# Mutating a nanobody against an AlpA family regulator

The target is an AlpA family transcriptional regulator from Methylobacterium: MPRSVRTSERPERPALPFAPKGISRLEAARYVGVSVTTFDEMVRERLMPRPKQVGSRVLWDRAQVDLFFEALPEREANQESDEDILARLG

The starting binder is a nanobody, numbered sequentially along its chain: EVQLVESGGGQVETGGSLRLSCQASGSLSDINLVAWFRQRPGKEREFVATILLVADATTYGSSVKGRFTISRDNAKSTVYLQMNSLKPEDTAVYYCYAYQGGSESWGQGTQVTVSS

Every structure and binding outcome here comes from computation, not from measurement.

## Candidate 1

Q: In the binder's CDR1, N32 rests on target F68, and L33 on target L67 and F68. In CDR2, T59 lies against target E70 and hydrogen-bonds to its backbone. Do N32L, L33F and T59N together strengthen the binder's hold?

A: No, predicted binding gets far weaker, and the starting design remains the baseline. No reliable complex emerges, so there are no new contacts to read. Phenylalanine may crowd the target helix, but any of the mutations could be responsible.

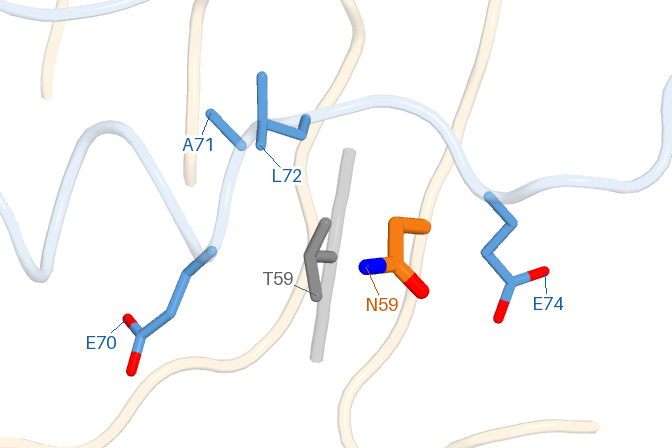
T59N near target E70, A71 and L72, with the old side chain gray, the new one orange and target residues blue. Only one of the repeated predictions is pictured each time, with dashes for its possible hydrogen bonds; the discussion ignores those that don't recur across predictions.

## Candidate 2

Q: Binder V54, in CDR2, touches target L47. In CDR3, Y99 contacts target P49, Q64 and F68 and hydrogen-bonds to the backbone of target R50, a residue that binder G102 grazes. Suppose we introduce V54I, Y99F and G102L. What happens to binding?

A: It would probably weaken sharply, so the baseline stays. The binder cannot be placed with confidence. Losing the tyrosine hydroxyl or the glycine's flexibility could matter, but the effects cannot be separated.

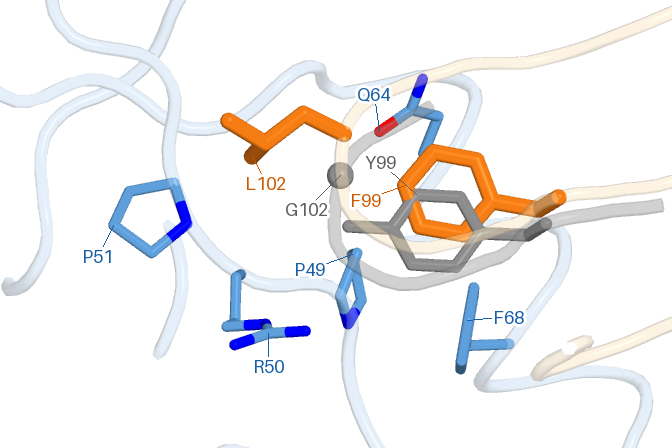
Y99F and G102L beside target P49, R50, Q64 and F68.

## Candidate 3

Q: Binder N32 sits against target F68, and A57 in CDR2 against target P73. What is the expected outcome of N32D with A57S?

A: Probably improved binding, and both mutations enter the baseline. D32 keeps its contact and adds a salt bridge to target R46, although binder D30 loses its backbone hydrogen bond to that arginine. S57 stays on the proline and hydrogen-bonds to the backbone of target A71. Each adds a polar partner with little extra bulk, so either or both may explain the gain.

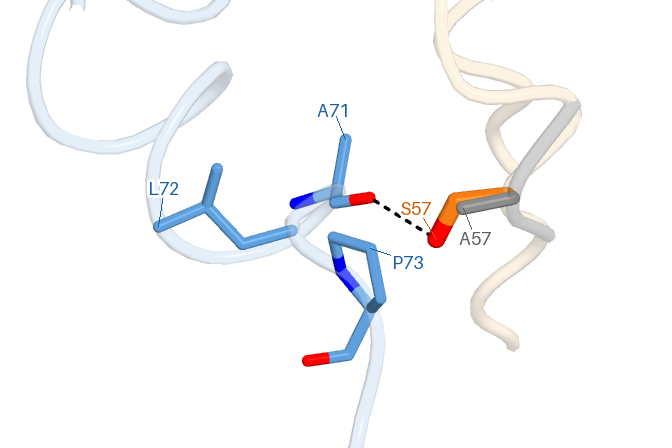
A57S beside target A71, L72 and P73.

## Candidate 4

Q: In the binder's CDR3, Y97 leans on target L67, while G102 now has no lasting contact. Where does a candidate with Y97N and G102N stand relative to the baseline?

A: Behind it in predicted binding, so neither is kept. N102 reaches target P51 and K52 and hydrogen-bonds with both, but N97 loses hold of the target. Binder Y99 trades target P49 and R50 for L67, and binder E104 loses a hydrogen bond to target Q64. The new bonds apparently do not repay these losses.

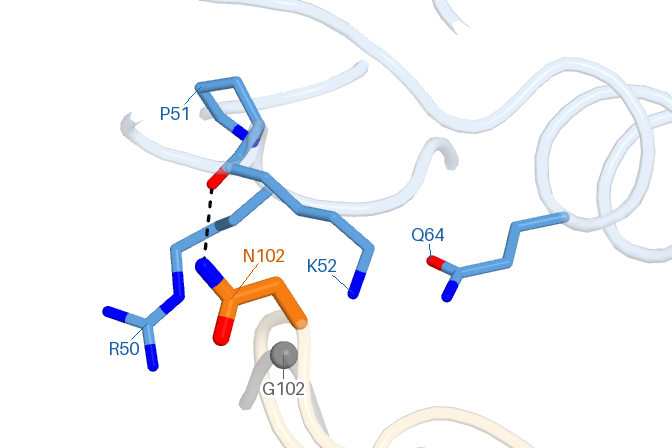
G102N near target R50, P51, K52 and Q64.

## Candidate 5

Q: Binder T59 touches target E70 and hydrogen-bonds to its backbone. Does T59F hurt binding?

A: No, it is predicted to help, and F59 joins the baseline. The hydrogen bond goes, but the packing against target E70 remains. Elsewhere, binder E104 ends up near the like-charged target D61. A glutamate has a nonpolar stem, and a broad aromatic ring may cover it better than threonine does.

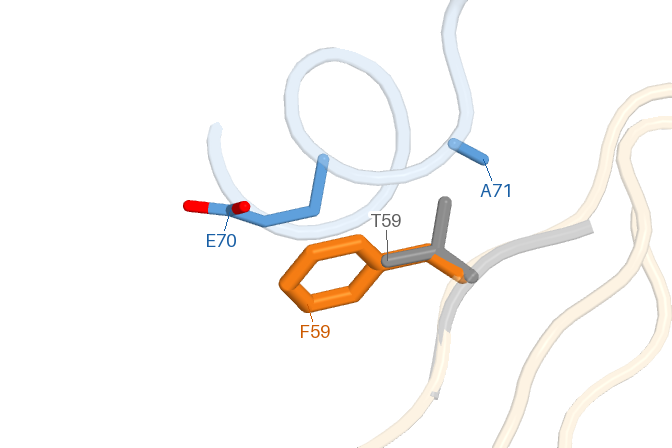
T59F beside target E70 and A71, with the old binder overlaid on the new pose.

## Candidate 6

Q: The backbone of binder I31 hydrogen-bonds to target R46. Binder D32 pairs with that arginine and touches target F68, and binder L33 contacts target L67 and F68. With I31D, D32G and L33M, is binding increased, decreased or unchanged?

A: Decreased, by prediction, and the baseline stands. D31 touches target R46 and forms a salt bridge with target R50, while M33 keeps leucine's partners. But G32 has no salt bridge and only skims target F68, and binder S29, T50 and E104 also lose contacts. Removing the D32 side chain is a plausible cause, though it is not tested alone.

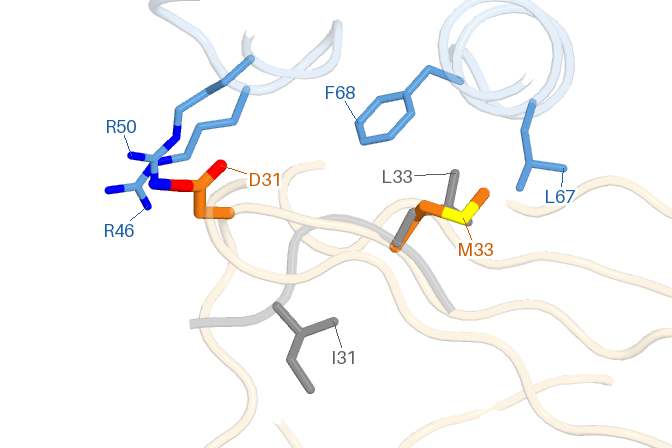
L33M and I31D near target R46, R50, L67 and F68, with the old binder overlaid on the new pose.

## Candidate 7

Q: Binder E104, in CDR3, touches and hydrogen-bonds to target Q64, close to the negative charge of target D61. Does E104S strengthen the binder's hold?

A: No, predicted binding stays roughly where it is, and E104 is retained. Serine keeps the hydrogen bond, and binder A35 gains contact with target L67. Relief from charge repulsion may offset the lost packing on target Q64, or neither may matter much.

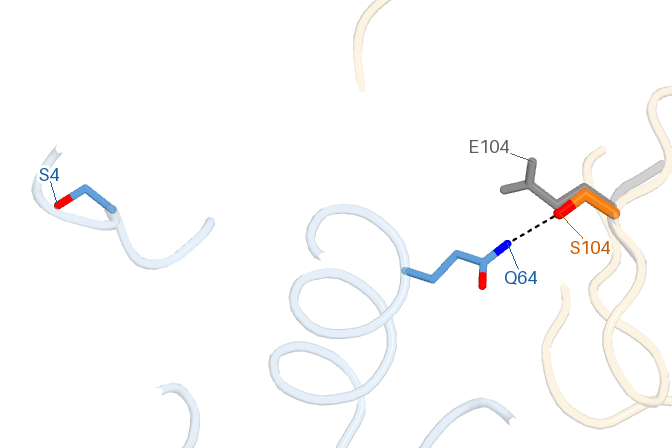
E104S near target S4 and Q64.

## Candidate 8

Q: Binder F59 lies on target E70, and binder E104 bonds to target Q64. Suppose F59R and E104T are introduced. What happens to binding?

A: It would probably weaken, so both are dropped. R59 packs against target E70 and forms a salt bridge with it, while T104 hardly reaches target Q64. Charged groups must shed water to pair, so the bridge may be worth less than the aromatic ring. The lost hydrogen bond at position 104 could also contribute.

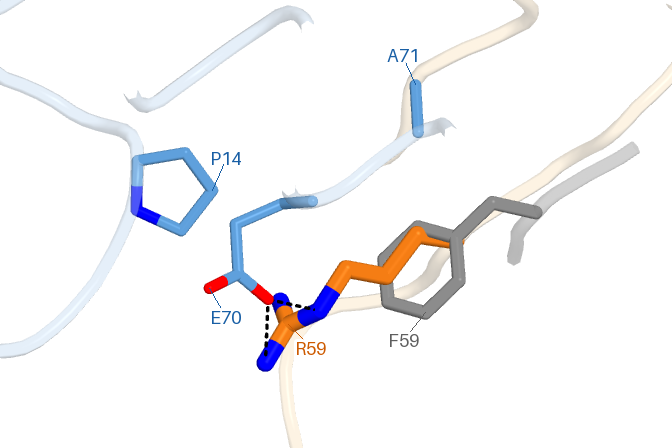
F59R near target P14, E70 and A71.

## Candidate 9

Q: Binder S29, in CDR1, has a backbone hydrogen bond to target R46, and binder F59 covers target E70. What is the expected outcome of S29D with F59T?

A: Probably diminished binding, which leaves the baseline as it is. D29 keeps the backbone bond, T59 recovers its bond to the backbone of target E70, and binder T50 loses contact with target L67. Undoing the mutation from candidate 5 is the likeliest cause.

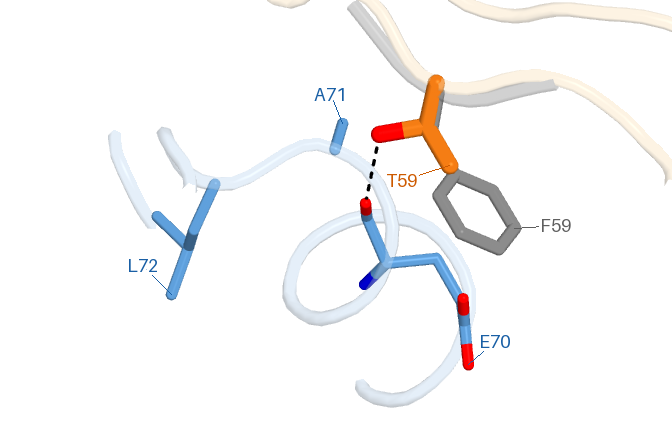
F59T beside target E70, A71 and L72, with the old binder overlaid on the new pose.

## Candidate 10

Q: Binder G101, in CDR3, only brushes target R50. Where does G101D stand relative to the baseline?

A: Level with it in predicted binding, so the baseline does not change. The aspartate packs against the arginine and forms a salt bridge. The cost of pulling both charges away from water may cancel their attraction.

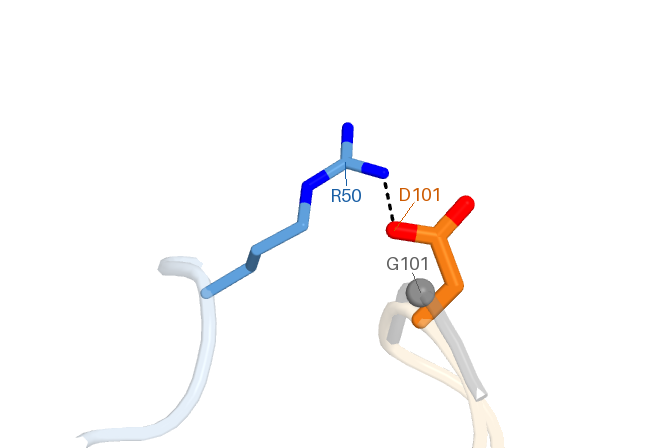
G101D beside target R50.

## Candidate 11

Q: Binder S29 has its backbone bond to target R46, and binder G101 grazes target R50. Binder Y99 contacts target P49, Q64 and F68 and bonds to the R50 backbone. Do S29D, Y99V and G101D together hurt binding?

A: No, they are predicted to help, and all three are carried forward. D29 keeps the backbone bond, and D101 only grazes target R50 this time. V99 retains just target Q64 and F68, while binder G102 gains a backbone hydrogen bond to Q64 as binder E104 lets go of it. The smaller valine may let CDR3 settle differently, but its share of the gain is not isolated.

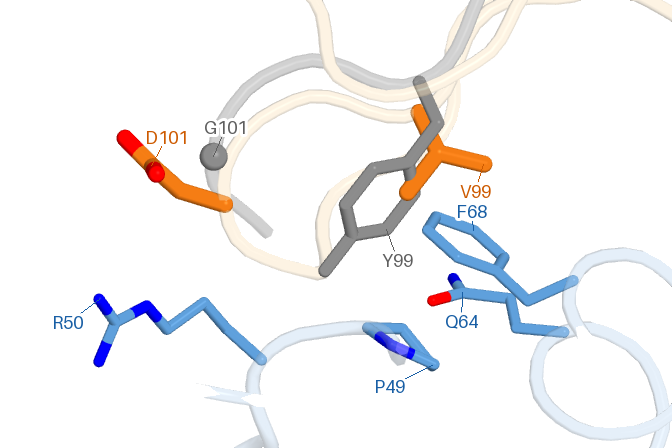
Y99V and G101D near target P49, R50, Q64 and F68.

## Candidate 12

Q: Binder L33 nestles against L67 and F68 on the target helix. With L33W, is binding increased, decreased or unchanged?

A: Greatly decreased in the prediction, so leucine stays. No dependable bound arrangement is found. Tryptophan is probably too large for this spot, which would also fit the result with L33F in candidate 1.

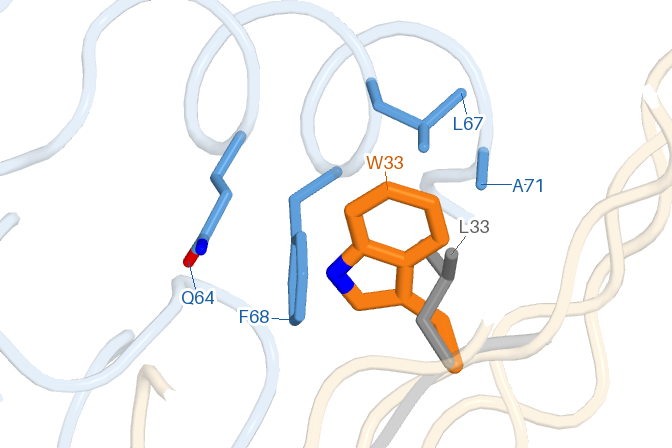
L33W near target Q64, L67, F68 and A71, with the variant overlaid on the earlier design's pose.

## Candidate 13

Q: Binder L33 contacts target L67 and F68, and the backbone of binder G102 bonds to target Q64. Do L33M and G102N strengthen the binder's hold?

A: No, modelled binding gets weaker, and neither is adopted. M33 keeps the same partners, but N102 loses the backbone bond and only skims target R50 and P51. Binder Y97 and E104 bond to target Q64 instead, and binder T50 leaves target A71. Glycine may suit this loop better, or leucine may fit more snugly than flexible methionine.

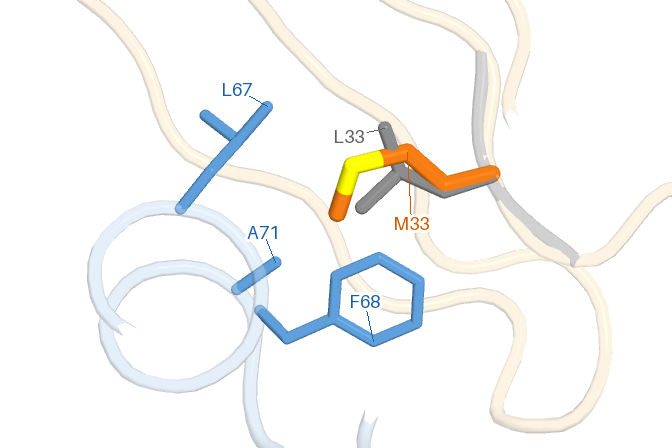
L33M beside target L67, F68 and A71, with the old binder overlaid on the new pose.

## Candidate 14

Q: Binder D29 has a backbone hydrogen bond to target R46, which binder D30 scarcely reaches. Suppose we make D29L and D30E. What happens to binding?

A: Probably little change at all, and the baseline holds. Both positions meet the arginine as before, and binder D101 gains a salt bridge to target R50. A bond made through the backbone plausibly tolerates very different side chains at position 29.

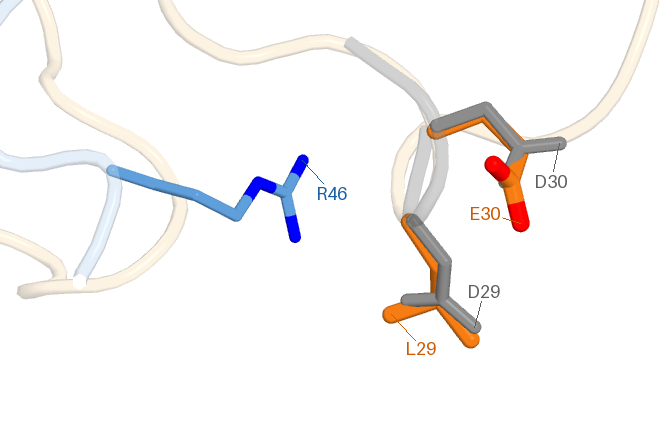
D29L and D30E beside target R46.

## Candidate 15

Q: Binder D30 makes only glancing contact with target R46. What is the expected outcome of D30E alone?

A: Probably unchanged binding, so D30 remains. The longer side chain carries the same charge and still hardly touches the arginine. This suggests that D29L is also close to neutral in candidate 14.

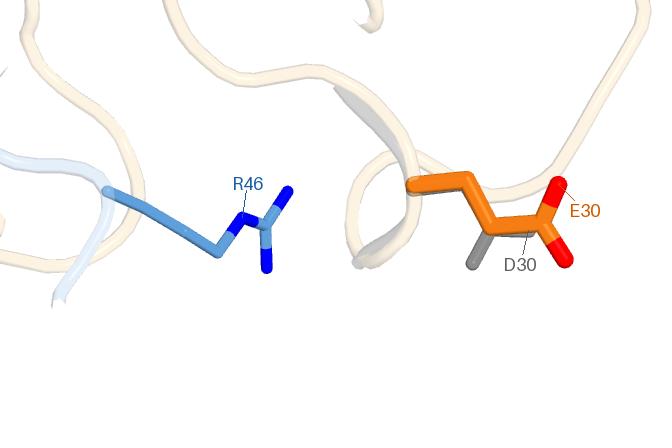
D30E beside target R46.

## Candidate 16

Q: Binder V99 rests on target Q64 and F68. Where does V99I stand relative to the baseline?

A: Level with it by prediction, and valine is kept. Isoleucine touches the same residues, and its extra carbon appears to be tolerated without adding useful packing.

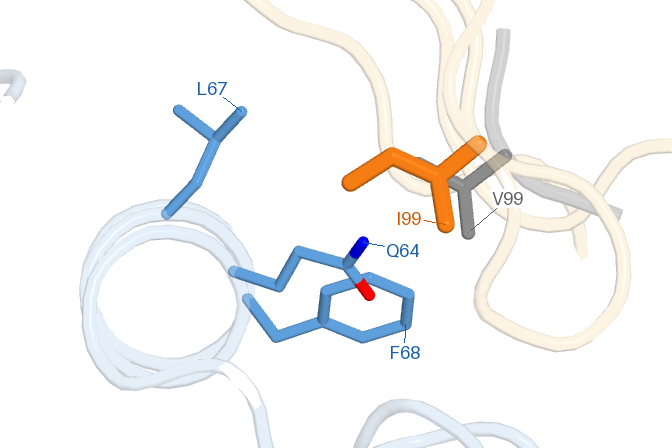
V99I near target Q64, L67 and F68.

## What this target wants

The best design carries S29D, N32D, A57S, T59F, Y99V and G101D, and its predicted binding is far better than that of the starting nanobody.

Its sequence is: EVQLVESGGGQVETGGSLRLSCQASGSLDDIDLVAWFRQRPGKEREFVATILLVADSTFYGSSVKGRFTISRDNAKSTVYLQMNSLKPEDTAVYYCYAVQDGSESWGQGTQVTVSS

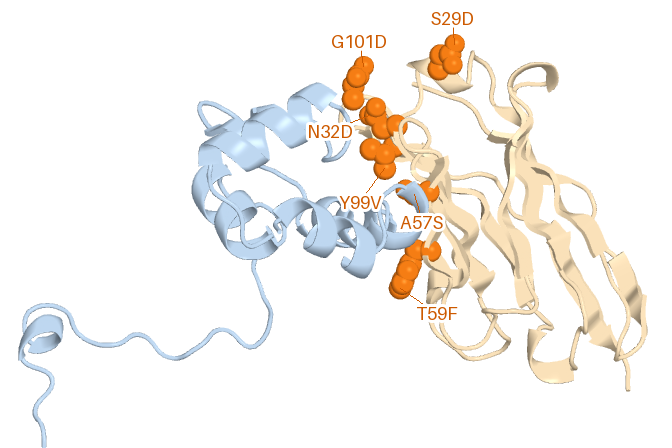
The final complex, with the target pale blue, the binder pale orange and the side chains that differ from the start as orange spheres.

The predictions favor nonpolar cover for the target helix around L67, F68 and A71, supplied by binder L33, F47, T50, L52, Y97 and V99. They favor leucine at binder position 33 and phenylalanine at 59, over target E70. Valine and isoleucine serve about equally at 99.

Around that core, the favored design has binder D32 paired with target R46, binder S57 bonded to the backbone of target A71, and the backbone of binder G102 bonded to target Q64, though none of these is tested alone. Binder positions 29 and 31 hold target R46 through backbone bonds, and positions 29, 30, 101 and 104 each tolerate some change.

The predictions argue against a bulky aromatic at 33. Less firmly, since those mutations come in groups, they argue against stripping away D32 or Y97, or replacing G102. An added salt bridge or hydrogen bond does not by itself promise better predicted binding, especially when it comes at the cost of nonpolar packing.